# Mutating an antibody Fv against a WGR domain-containing protein

The surface covered by this antibody Fv was an acidic helix with small and aliphatic side chains between its charges, together with a neighbouring strand and the C-terminal tail. It belonged to a WGR domain-containing protein from Anaerostipes hadrus. All structures and outcomes here came from computational prediction, and none was measured in an experiment.

Target sequence: MLIMLKEEDRVINTQCISEIFIRYDNKKCEYDLICTLNQAVSGCNQKVLGRFESQEDAAAILENIVNQYGRGQRIYKMGKK

Starting Fv: VH: QVQLVQSGAEVKKPGSSVKVSCKASGGTSKSNVISWVRQAPGQGLEWMGWIAKSDGYDNYAQKFQGRVIITADESSNTAYMELNSLKSEDTAVYYCAKFITKPEKKKGKEKEKLEIIWGQGTMVTVSS VL: DIVLTQTPLSLPVSLGDQASISCRSSQSVVSFNVIIYRHWYLQKPGQSPKLLIYKNSNLASGVPDRFSGSGSGTDFTLKISRVEAEDLGVYFCSQSLLLFSKTFGAGTKLELK

Predicted structure:
């Protein structure tokens, strides 16, 4: 499945992802949905898939990603508006 | 803290539609996720779907796919559940629910407590 | 489709009894790295459901410690060490991936003999 990022003109292939998790950013006071790439790019192996005001919002999106992957969806678009 | 207030009871004819509102007020939760569950008289709970803010993917139970539309209006903090092509089997109490996680202090580890705030329920009666 | 089977459907008790309610999932989870949580709710007549236990064994706020949740794999149990009058009602188990319950058991009515 390809994940289209809202904040970047970038697409991530889930076959290159080892995990997706939620992390609180104390500096920005936000919950980040983060993926870990199987291989580091420019010394960084993590990408932010989305930023949320609450953990519940991030959790709902993570569940939607898992559900669409399980349904065989080919493209998941982060945050349409 | 947070309260969910639903629209009033409705009586509908088969083949019509119903739109139930759920307004969130109070509290400090910034979550925009509202889940919808119904309960037919004398029966158990049945999950219908939820809305997650603006990502463009609705998550509906397969049973309701094609008949249910769940939306949200951020400016009014109100979620809506619309059920189309009503049948007598759709007679139920319809609940909205909001899931709130709170950090649990102490012991040097961030643990999260789950809270669920339920609306008062909206009775929808479908009769010919 | 995942089905949650609760047993018993009706549980007559005397006050002070120990009560035990089982919830069994029809599907053995084969998905790698998928965490499946069980939750328990109590609904009293004319009221909205209330969360008792979340993520298998954690007590919700304000829930007394006479309630406990346990289990693994497909089999989960709610126990009440000493039933009180306020514990009467219908108990539902549910399951979720993270937070949001999507499947519910048919319910177990805890009632006086």
């Amino acid at each position: 499945m390809l994940i289209m990022l809202k904040e970047e003109d970038r697409v991530i292939n889930t076959q290159c992802i080892s995990e997706i998790f939620i992390r609180y950013d104390n500096k920005k006071c936000e919950y980040d949905l983060i993926c870990t790439l199987n291989q580091a790019v420019s010394g960084c192996n993590q990408k932010v898939l989305g930023r949320f005001e609450s953990q519940e919002d991030a959790a709902a999106i993570l569940e939607n990603i898992v559900n669409q992957y399980g349904r065989g969806q080919r493209i998941y678009k982060m945050g349409k508006k | 803290q947070v309260q969910l207030v639903q629209s009033g009871a409705e009586v509908k004819k088969p083949g019509s539609s119903v739109k139930v509102s759920c307004k969130a007020s109070g509290g400090t939760s910034k979550s925009n996720v509202i889940s919808w569950v119904r309960q037919a008289p004398g029966q158990g709970l049945e999950w219908m779907g939820w809305i997650a803010k603006s990502d463009g993917y609705d998550n509906y139970a397969q049973k309701f796919q094609g008949r249910v539309i769940i939306t949200a209006d951020e400016s009014s903090n109100t979620a809506y559940m619309e059920l189309n092509s009503l049948k007598s089997e759709d007679t139920a109490v319809y609940y909205c629910a909001k899931f709130i996680t709170k950090p649990e202090k102490k012991k040097g580890k961030e643990k999260e407590k789950l809270e669920i705030i339920w609306g008062q329920g909206t009775m929808v009666t479908v009769s010919s | 489709d995942i089905v949650l089977t609760q047993t018993p459907l009706s549980l007559p008790v005397s006050l002070g009894d120990q009560a035990s309610i089982s919830c069994r999932s029809s599907q053995s989870v084969v998905s790698f790295n998928v965490i499946i949580y069980r939750h328990w709710y109590l609904q009293k007549p004319g009221q909205s459901p209330k969360l008792l236990i979340y993520k298998n064994s954690n007590l919700a706020s304000g829930v007394p410690d006479r309630f406990s949740g346990s289990g693994s794999g497909t089999d989960f149990t709610l126990k009440i060490s000493r039933v009180e009058a306020e514990d009467l009602g219908v108990y539902f188990c549910s399951q979720s991936l993270l937070l949001f319950s999507k499947t519910f058991g048919a319910g177990t009515k805890l009632e006086l003999k």

Numbering is sequential along each chain, not by an antibody scheme. Antibody residues are marked VH or VL, and unmarked residues are the target's.

At the start, CDR-H1 met the beginning of the helix, where VH N32 hydrogen-bonded to D57, and VH T101 of CDR-H3 bonded to E56. CDR-L3 lay along the helix from E56 to V66, while CDR-H2 reached the strand and tail. Each variant was made from, and compared with, the best design up to that point, called the working design.

## VL L99→V/F100→N

In CDR-L3, VL L99 touched E56 and A59 and bonded through its backbone to E63, while VL F100 covered A59, A60 and E63. Shrinking both was predicted to be neutral, and the starting design stayed. The valine kept only E56 and the asparagine skimmed the helix, but new CDR-L1 contacts with T14, V66 and Y69 may have compensated.

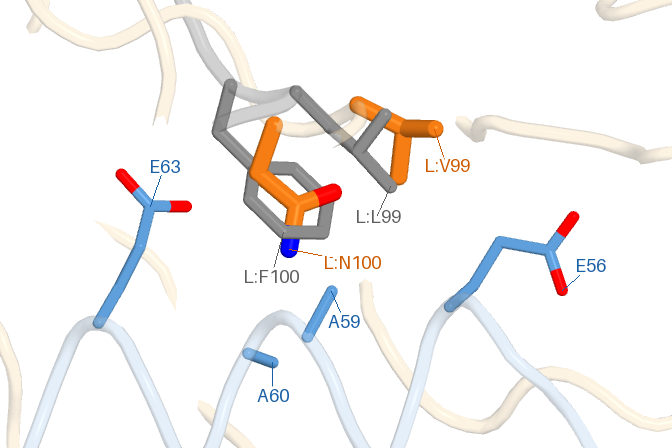
VL L99→V/F100→N beside E56, A59, A60 and E63, with old side chains in gray, new ones in orange and target residues in blue. Only one of the repeated predictions is pictured each time, with dashes for its possible hydrogen bonds; the text counts only contacts that most of the models share.

## VH A52→Y/I100→V

VH A52 in CDR-H2 scarcely reached A60 and I61, and VH I100 in CDR-H3 only brushed E56. Predicted affinity increased, and this variant became the working design. The tyrosine lay against D57 and I61, whereas the valine remained peripheral. The ring probably filled space that alanine had left empty, although neither mutation was tested alone.

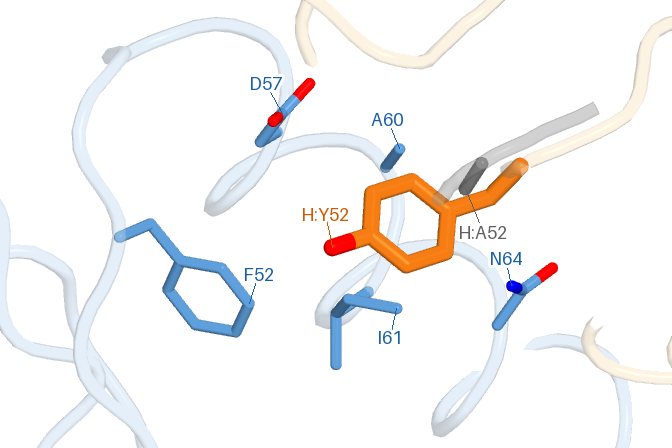
VH A52→Y near target F52, D57, A60 and I61.

## VH Y57→N/F99→W and VL L97→V

VH Y57 in CDR-H2 rested on Q68 and Y76 and bonded to the K77 backbone; VH F99 touched E56, and VL L97 touched E63 and V66. The ranking hardly moved, so the mutations were not kept. The asparagine met I61 and hydrogen-bonded to Y76, the tryptophan retained E56, and the valine retained E63. New bonds from the VH backbone to E56, N64 and R71 may have offset the lost packing.

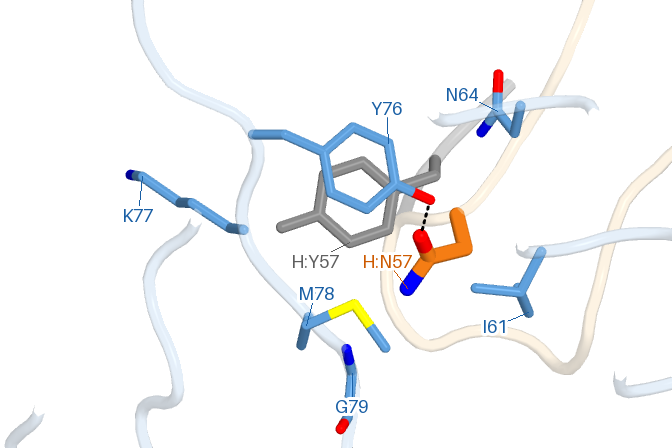
VH Y57→N near I61, N64, Y76 and K77, with the old binder superimposed on the new pose.

## VH F99→H and VL L98→F/F100→W

VH F99 sat against E56, VL L98 against A59, L62 and E63, and VL F100 across E56, A59, A60 and E63. These mutations were predicted to weaken binding and were dropped. The histidine still met E56, but the phenylalanine lost A59, the tryptophan found no lasting contact, and both VL positions lost backbone bonds to E63. CDR-L3 may have lacked room for the larger rings.

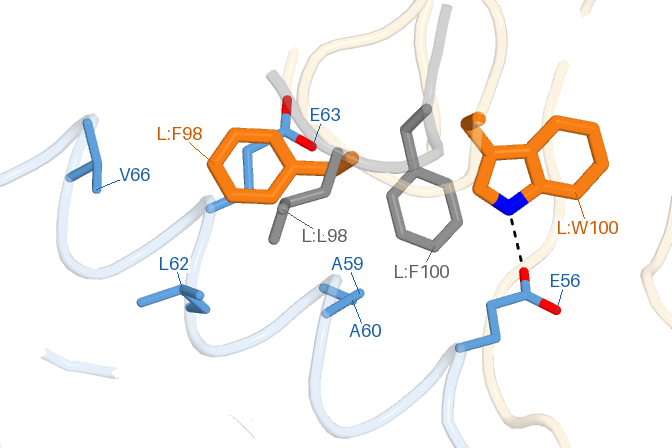
VL L98→F/F100→W with helix residues A59, A60, L62 and E63.

## VH V100→K and VL F100→S

VH V100 grazed E56, while VL F100 spanned the helix from E56 to E63. The variant ranked worse than the working design. Although the lysine gained a backbone hydrogen bond to E56, the serine made no stable contact, and VH Y57 came off Q68 and Y76. Uncovering A59 and A60 was one plausible cost, though the earlier asparagine variant had tolerated loss of the same ring.

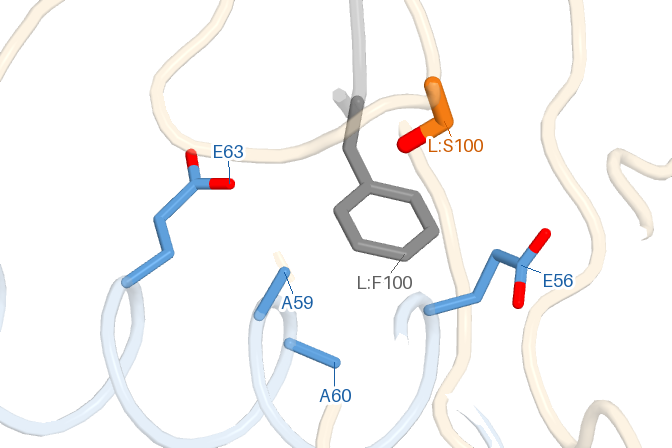
VL F100→S shown with E56, A59, A60 and E63.

## VH D55→W/L114→M and VL V29→P

VH D55 in CDR-H2 made only glancing contact with I61, N64, K80 and K81, as VH L114 did with Q55 and E56; VL V29 had no consistent partner. The mutations were expected to enhance affinity, and all were carried forward. The tryptophan settled among target F52, I61, M78, G79 and K80, its backbone hydrogen-bonding to that of K81, and VH Y57 gained a bond to the G79 backbone. The methionine and proline added no contacts. The likeliest contributor, though not isolated, was therefore the indole covering a hydrophobic patch between helix and tail.

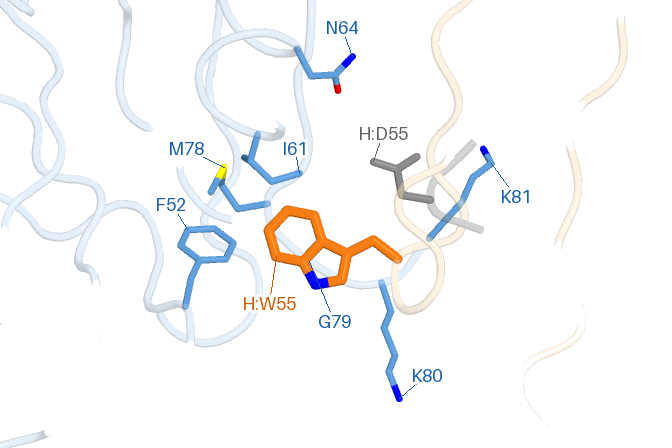
VH D55→W among target F52, I61, M78, G79, K80 and K81.

## VH W55→Y/D58→T

VH W55 occupied that patch, and VH D58 lightly touched N64. With tyrosine and threonine in their places, predicted affinity decreased. The tyrosine preserved most contacts, including the K81 bond, but did not reach M78, and the threonine lay clear of the target. A single ring was perhaps too small to cover the patch.

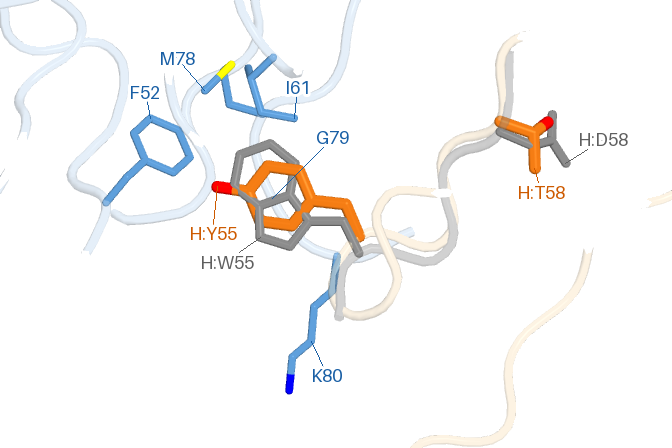
VH W55→Y/D58→T with target F52, I61, M78, G79 and K80.

## VH S31→K/W55→E

VH S31 in CDR-H1 leaned on E56, and VH W55 bridged helix and tail. This pair ranked far worse. No reliable pose emerged, so the new contacts could not be read. On chemical grounds, a carboxylate would be a poor match for target F52, I61 and M78, but the lysine may have contributed too.

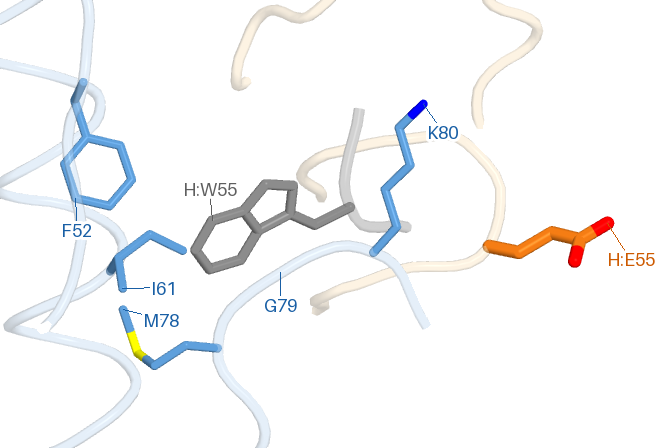
VH W55→E overlaid on the working design's pose, near target F52, I61 and M78.

## VH S31→N/W55→F

The same positions, VH S31 on E56 and VH W55 in the hydrophobic patch, next received asparagine and phenylalanine. Predicted affinity fell sharply. The asparagine still touched E56, but the phenylalanine lost target F52, M78 and the K81 bond, and VH Y57 lost its bond to G79. An aromatic ring alone appeared insufficient, though a cost from replacing the serine could not be excluded.

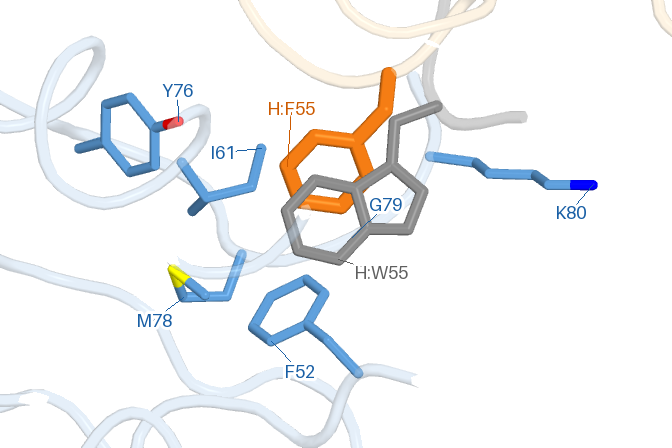
VH W55→F beside target F52, I61, Y76 and M78.

## VH N32→K and VL L99→W

VH N32 held D57 through both side-chain and backbone hydrogen bonds, and VL L99 contacted E56, A59 and E63. The combination was predicted to be deleterious. The lysine kept the backbone bond but lost the side-chain one, while the tryptophan gave up E56. Despite its charge, lysine formed no salt bridge, suggesting that the shorter amide fitted D57 better.

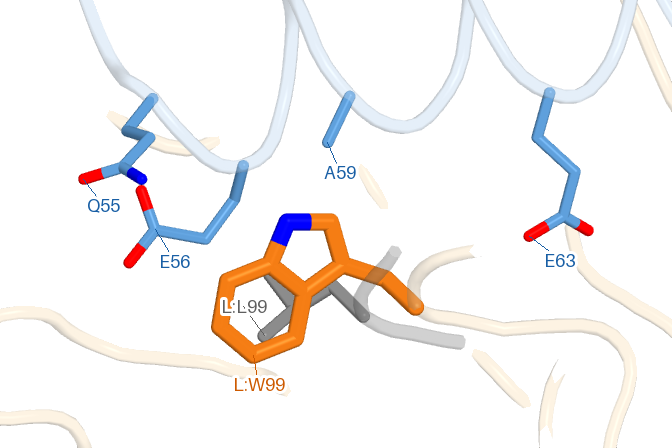
VL L99→W next to Q55, E56, A59 and E63.

## VH S31→D and VL F100→S

VH S31 and VL F100 both touched E56, the latter also covering A59, A60 and E63. These mutations were expected to reduce affinity greatly. The aspartate only grazed D57, and the new serine hydrogen-bonded to E63 without replacing the ring's packing. The drop exceeded that of the earlier VL F100→S variant, possibly because E56 and D57 repelled the aspartate, although the backgrounds differed.

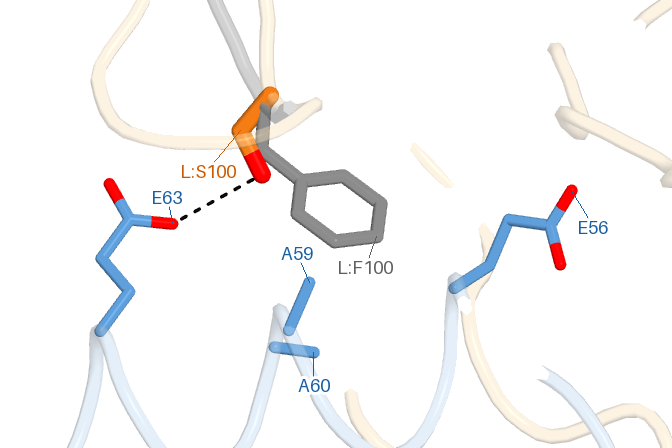
VL F100→S alongside E56, A59, A60 and E63.

## VH K30→Y/W50→I/Y52→W

VH K30 lay against E53, VH W50 against A60 and N64, and VH Y52 against target F52, D57 and I61, with a hydrogen bond to D57. The variant ranked far below the working design. The new tyrosine hardly reached D57, the isoleucine lost contact, and the new tryptophan sat on A60 and I61. Bonds to the K77 and K81 backbones also disappeared, as though redistributing bulk had unseated CDR-H2.

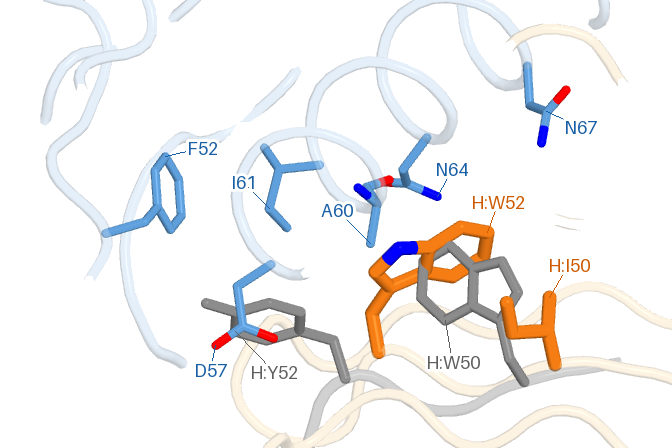
VH W50→I/Y52→W with target F52, D57, A60, I61 and N64.

## VH Y52→L/W55→Y/Y57→L

VH Y52 and VH W55 shared target F52 and I61, while VH Y57 touched Y76 and K81 and bonded to the K77 and G79 backbones. Replacing all three was predicted to weaken binding. VH L52 lost target F52, VH Y55 lost M78 and the K81 bond, and VH L57 touched only N64. The smaller side chains probably covered less surface, and leucine had no polar group to offer the strand.

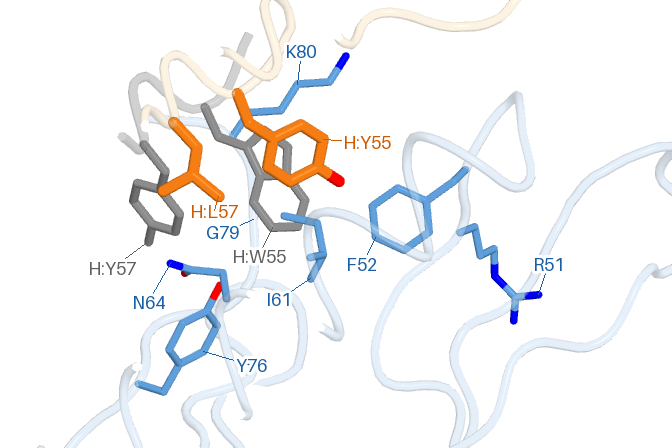
VH W55→Y/Y57→L near target F52, I61, N64 and Y76.

## VH W55→L and VL V34→W/L98→V

VH W55 filled the patch by the tail, VL V34 had no regular contact, and VL L98 met A59, L62 and E63. Predicted affinity decreased. The new leucine retained only K80, whereas the valine reproduced its predecessor's contacts and the tryptophan just brushed V66. Vacating the hydrophobic patch seemed the most likely cause.

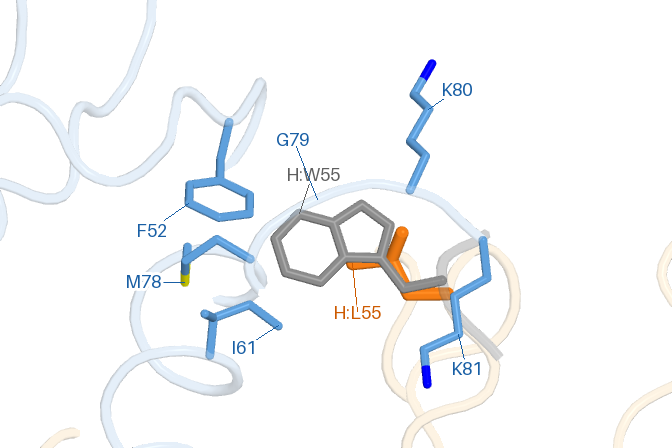
VH W55→L with target F52, I61, M78 and K80.

## VH S54→T and VL F32→L

VH S54 sat at the fringe of the interface by K80, and VL F32 in CDR-L1 had no persistent partner. The pair was predicted to be beneficial and entered the working design. Neither new side chain gained a contact. Elsewhere, VH N32 bonded to E53 and VH V33 met A60, while VH Y52 lost its bond to D57. The contacts did not clearly explain the gain, which may have been indirect.

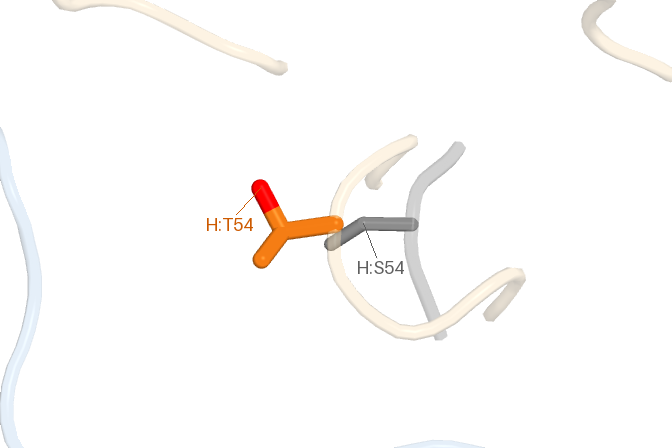
VH S54→T, with no target residue near enough to be drawn.

## VH Y52→N/F99→Y

VH Y52 was wedged against target F52, D57 and I61, and VH F99 touched E56. A large loss of affinity was predicted. The asparagine hydrogen-bonded to D57 but gave up the ring's packing, the new tyrosine scarcely met E56, and CDR-H2 lost bonds to G79 and K81. Together with the preceding variant, this suggested that the ring of VH Y52 mattered more than a bond to D57.

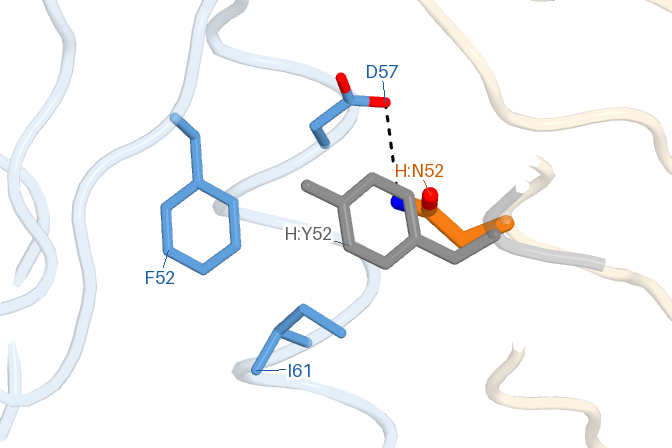
VH Y52→N beside target F52, D57 and I61.

## VH K30→R/V33→I/Y57→F

VH K30 contacted E53, VH V33 contacted A60, and VH Y57 bonded to the K77 and G79 backbones. These conservative mutations were predicted to be strongly deleterious. The arginine bonded to the C29 and E53 backbones, and the isoleucine added contact with D57. The phenylalanine still lay on Y76 and K81 but formed neither hydrogen bond. The missing hydroxyl was a plausible cause, as was crowding in CDR-H1.

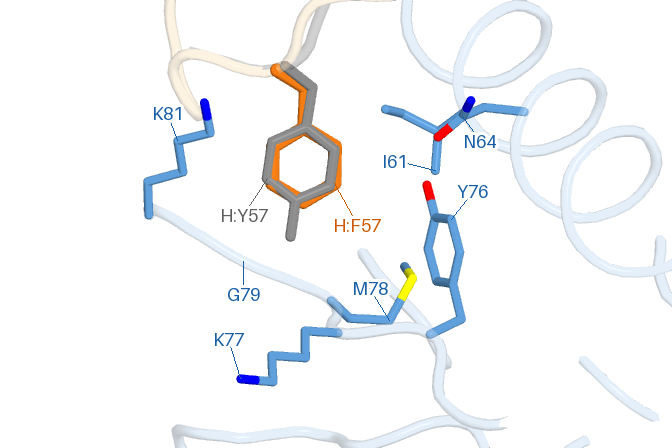
VH Y57→F near Y76, K77, G79 and K81.

## VH G56→Y/Y57→R/D58→A

VH G56 made faint contact with K81, VH Y57 engaged the strand and tail, and VH D58 lay off the target. Predicted affinity was essentially unchanged, and the working design stayed. The arginine bonded to Y76 and the K77 and G79 backbones, while its new neighbours found no firm contact and VH W55 lost its K81 bond. Another hydrogen-bond donor could apparently stand in for tyrosine.

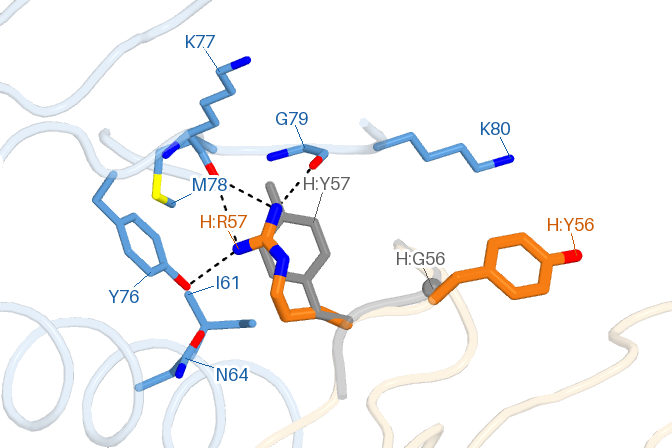
VH G56→Y/Y57→R with Y76, K77, M78 and G79.

## The final design and what the target favors

The best design carried VH A52→Y/S54→T/D55→W/I100→V/L114→M and VL V29→P/F32→L. It ranked far better than the starting Fv, and its interface was predicted with confidence.

Final Fv: VH: QVQLVQSGAEVKKPGSSVKVSCKASGGTSKSNVISWVRQAPGQGLEWMGWIYKTWGYDNYAQKFQGRVIITADESSNTAYMELNSLKSEDTAVYYCAKFVTKPEKKKGKEKEKMEIIWGQGTMVTVSS VL: DIVLTQTPLSLPVSLGDQASISCRSSQSPVSLNVIIYRHWYLQKPGQSPKLLIYKNSNLASGVPDRFSGSGSGTDFTLKISRVEAEDLGVYFCSQSLLLFSKTFGAGTKLELK

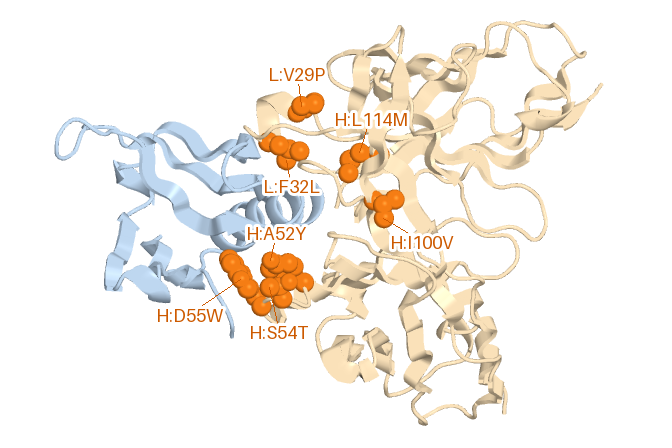
The whole final complex, with the target in pale blue, the Fv in pale orange and side chains that differ from the start as orange spheres.

The predictions favored large aromatics in CDR-H2 over the hydrophobic patch between helix and tail: VH Y52 on target F52 and I61, and VH W55 extending to M78. Beside them, VH W50 covered A60 and N64. VH position 57 appeared to need a hydrogen-bond donor for the strand, since variants with arginine or asparagine matched tyrosine and those with phenylalanine or leucine fell behind.

Along the helix, the predictions favored short, neutral polar residues at the acidic end, namely VH S31, VH N32 and VH T101 against E53, E56 and D57. Around A59 and A60 they favored moderately sized hydrophobic side chains at VL positions 98 to 100, with the loop backbone bonded to E63, although one smaller pairing was tolerated.

The changes to avoid were shrinking VH W55, replacing VH Y52, putting charges at VH positions 31 and 32, enlarging CDR-L3 side chains, and cutting VL F100 down to serine. Because every variant combined mutations, each of these preferences remains an inference from the predicted patterns.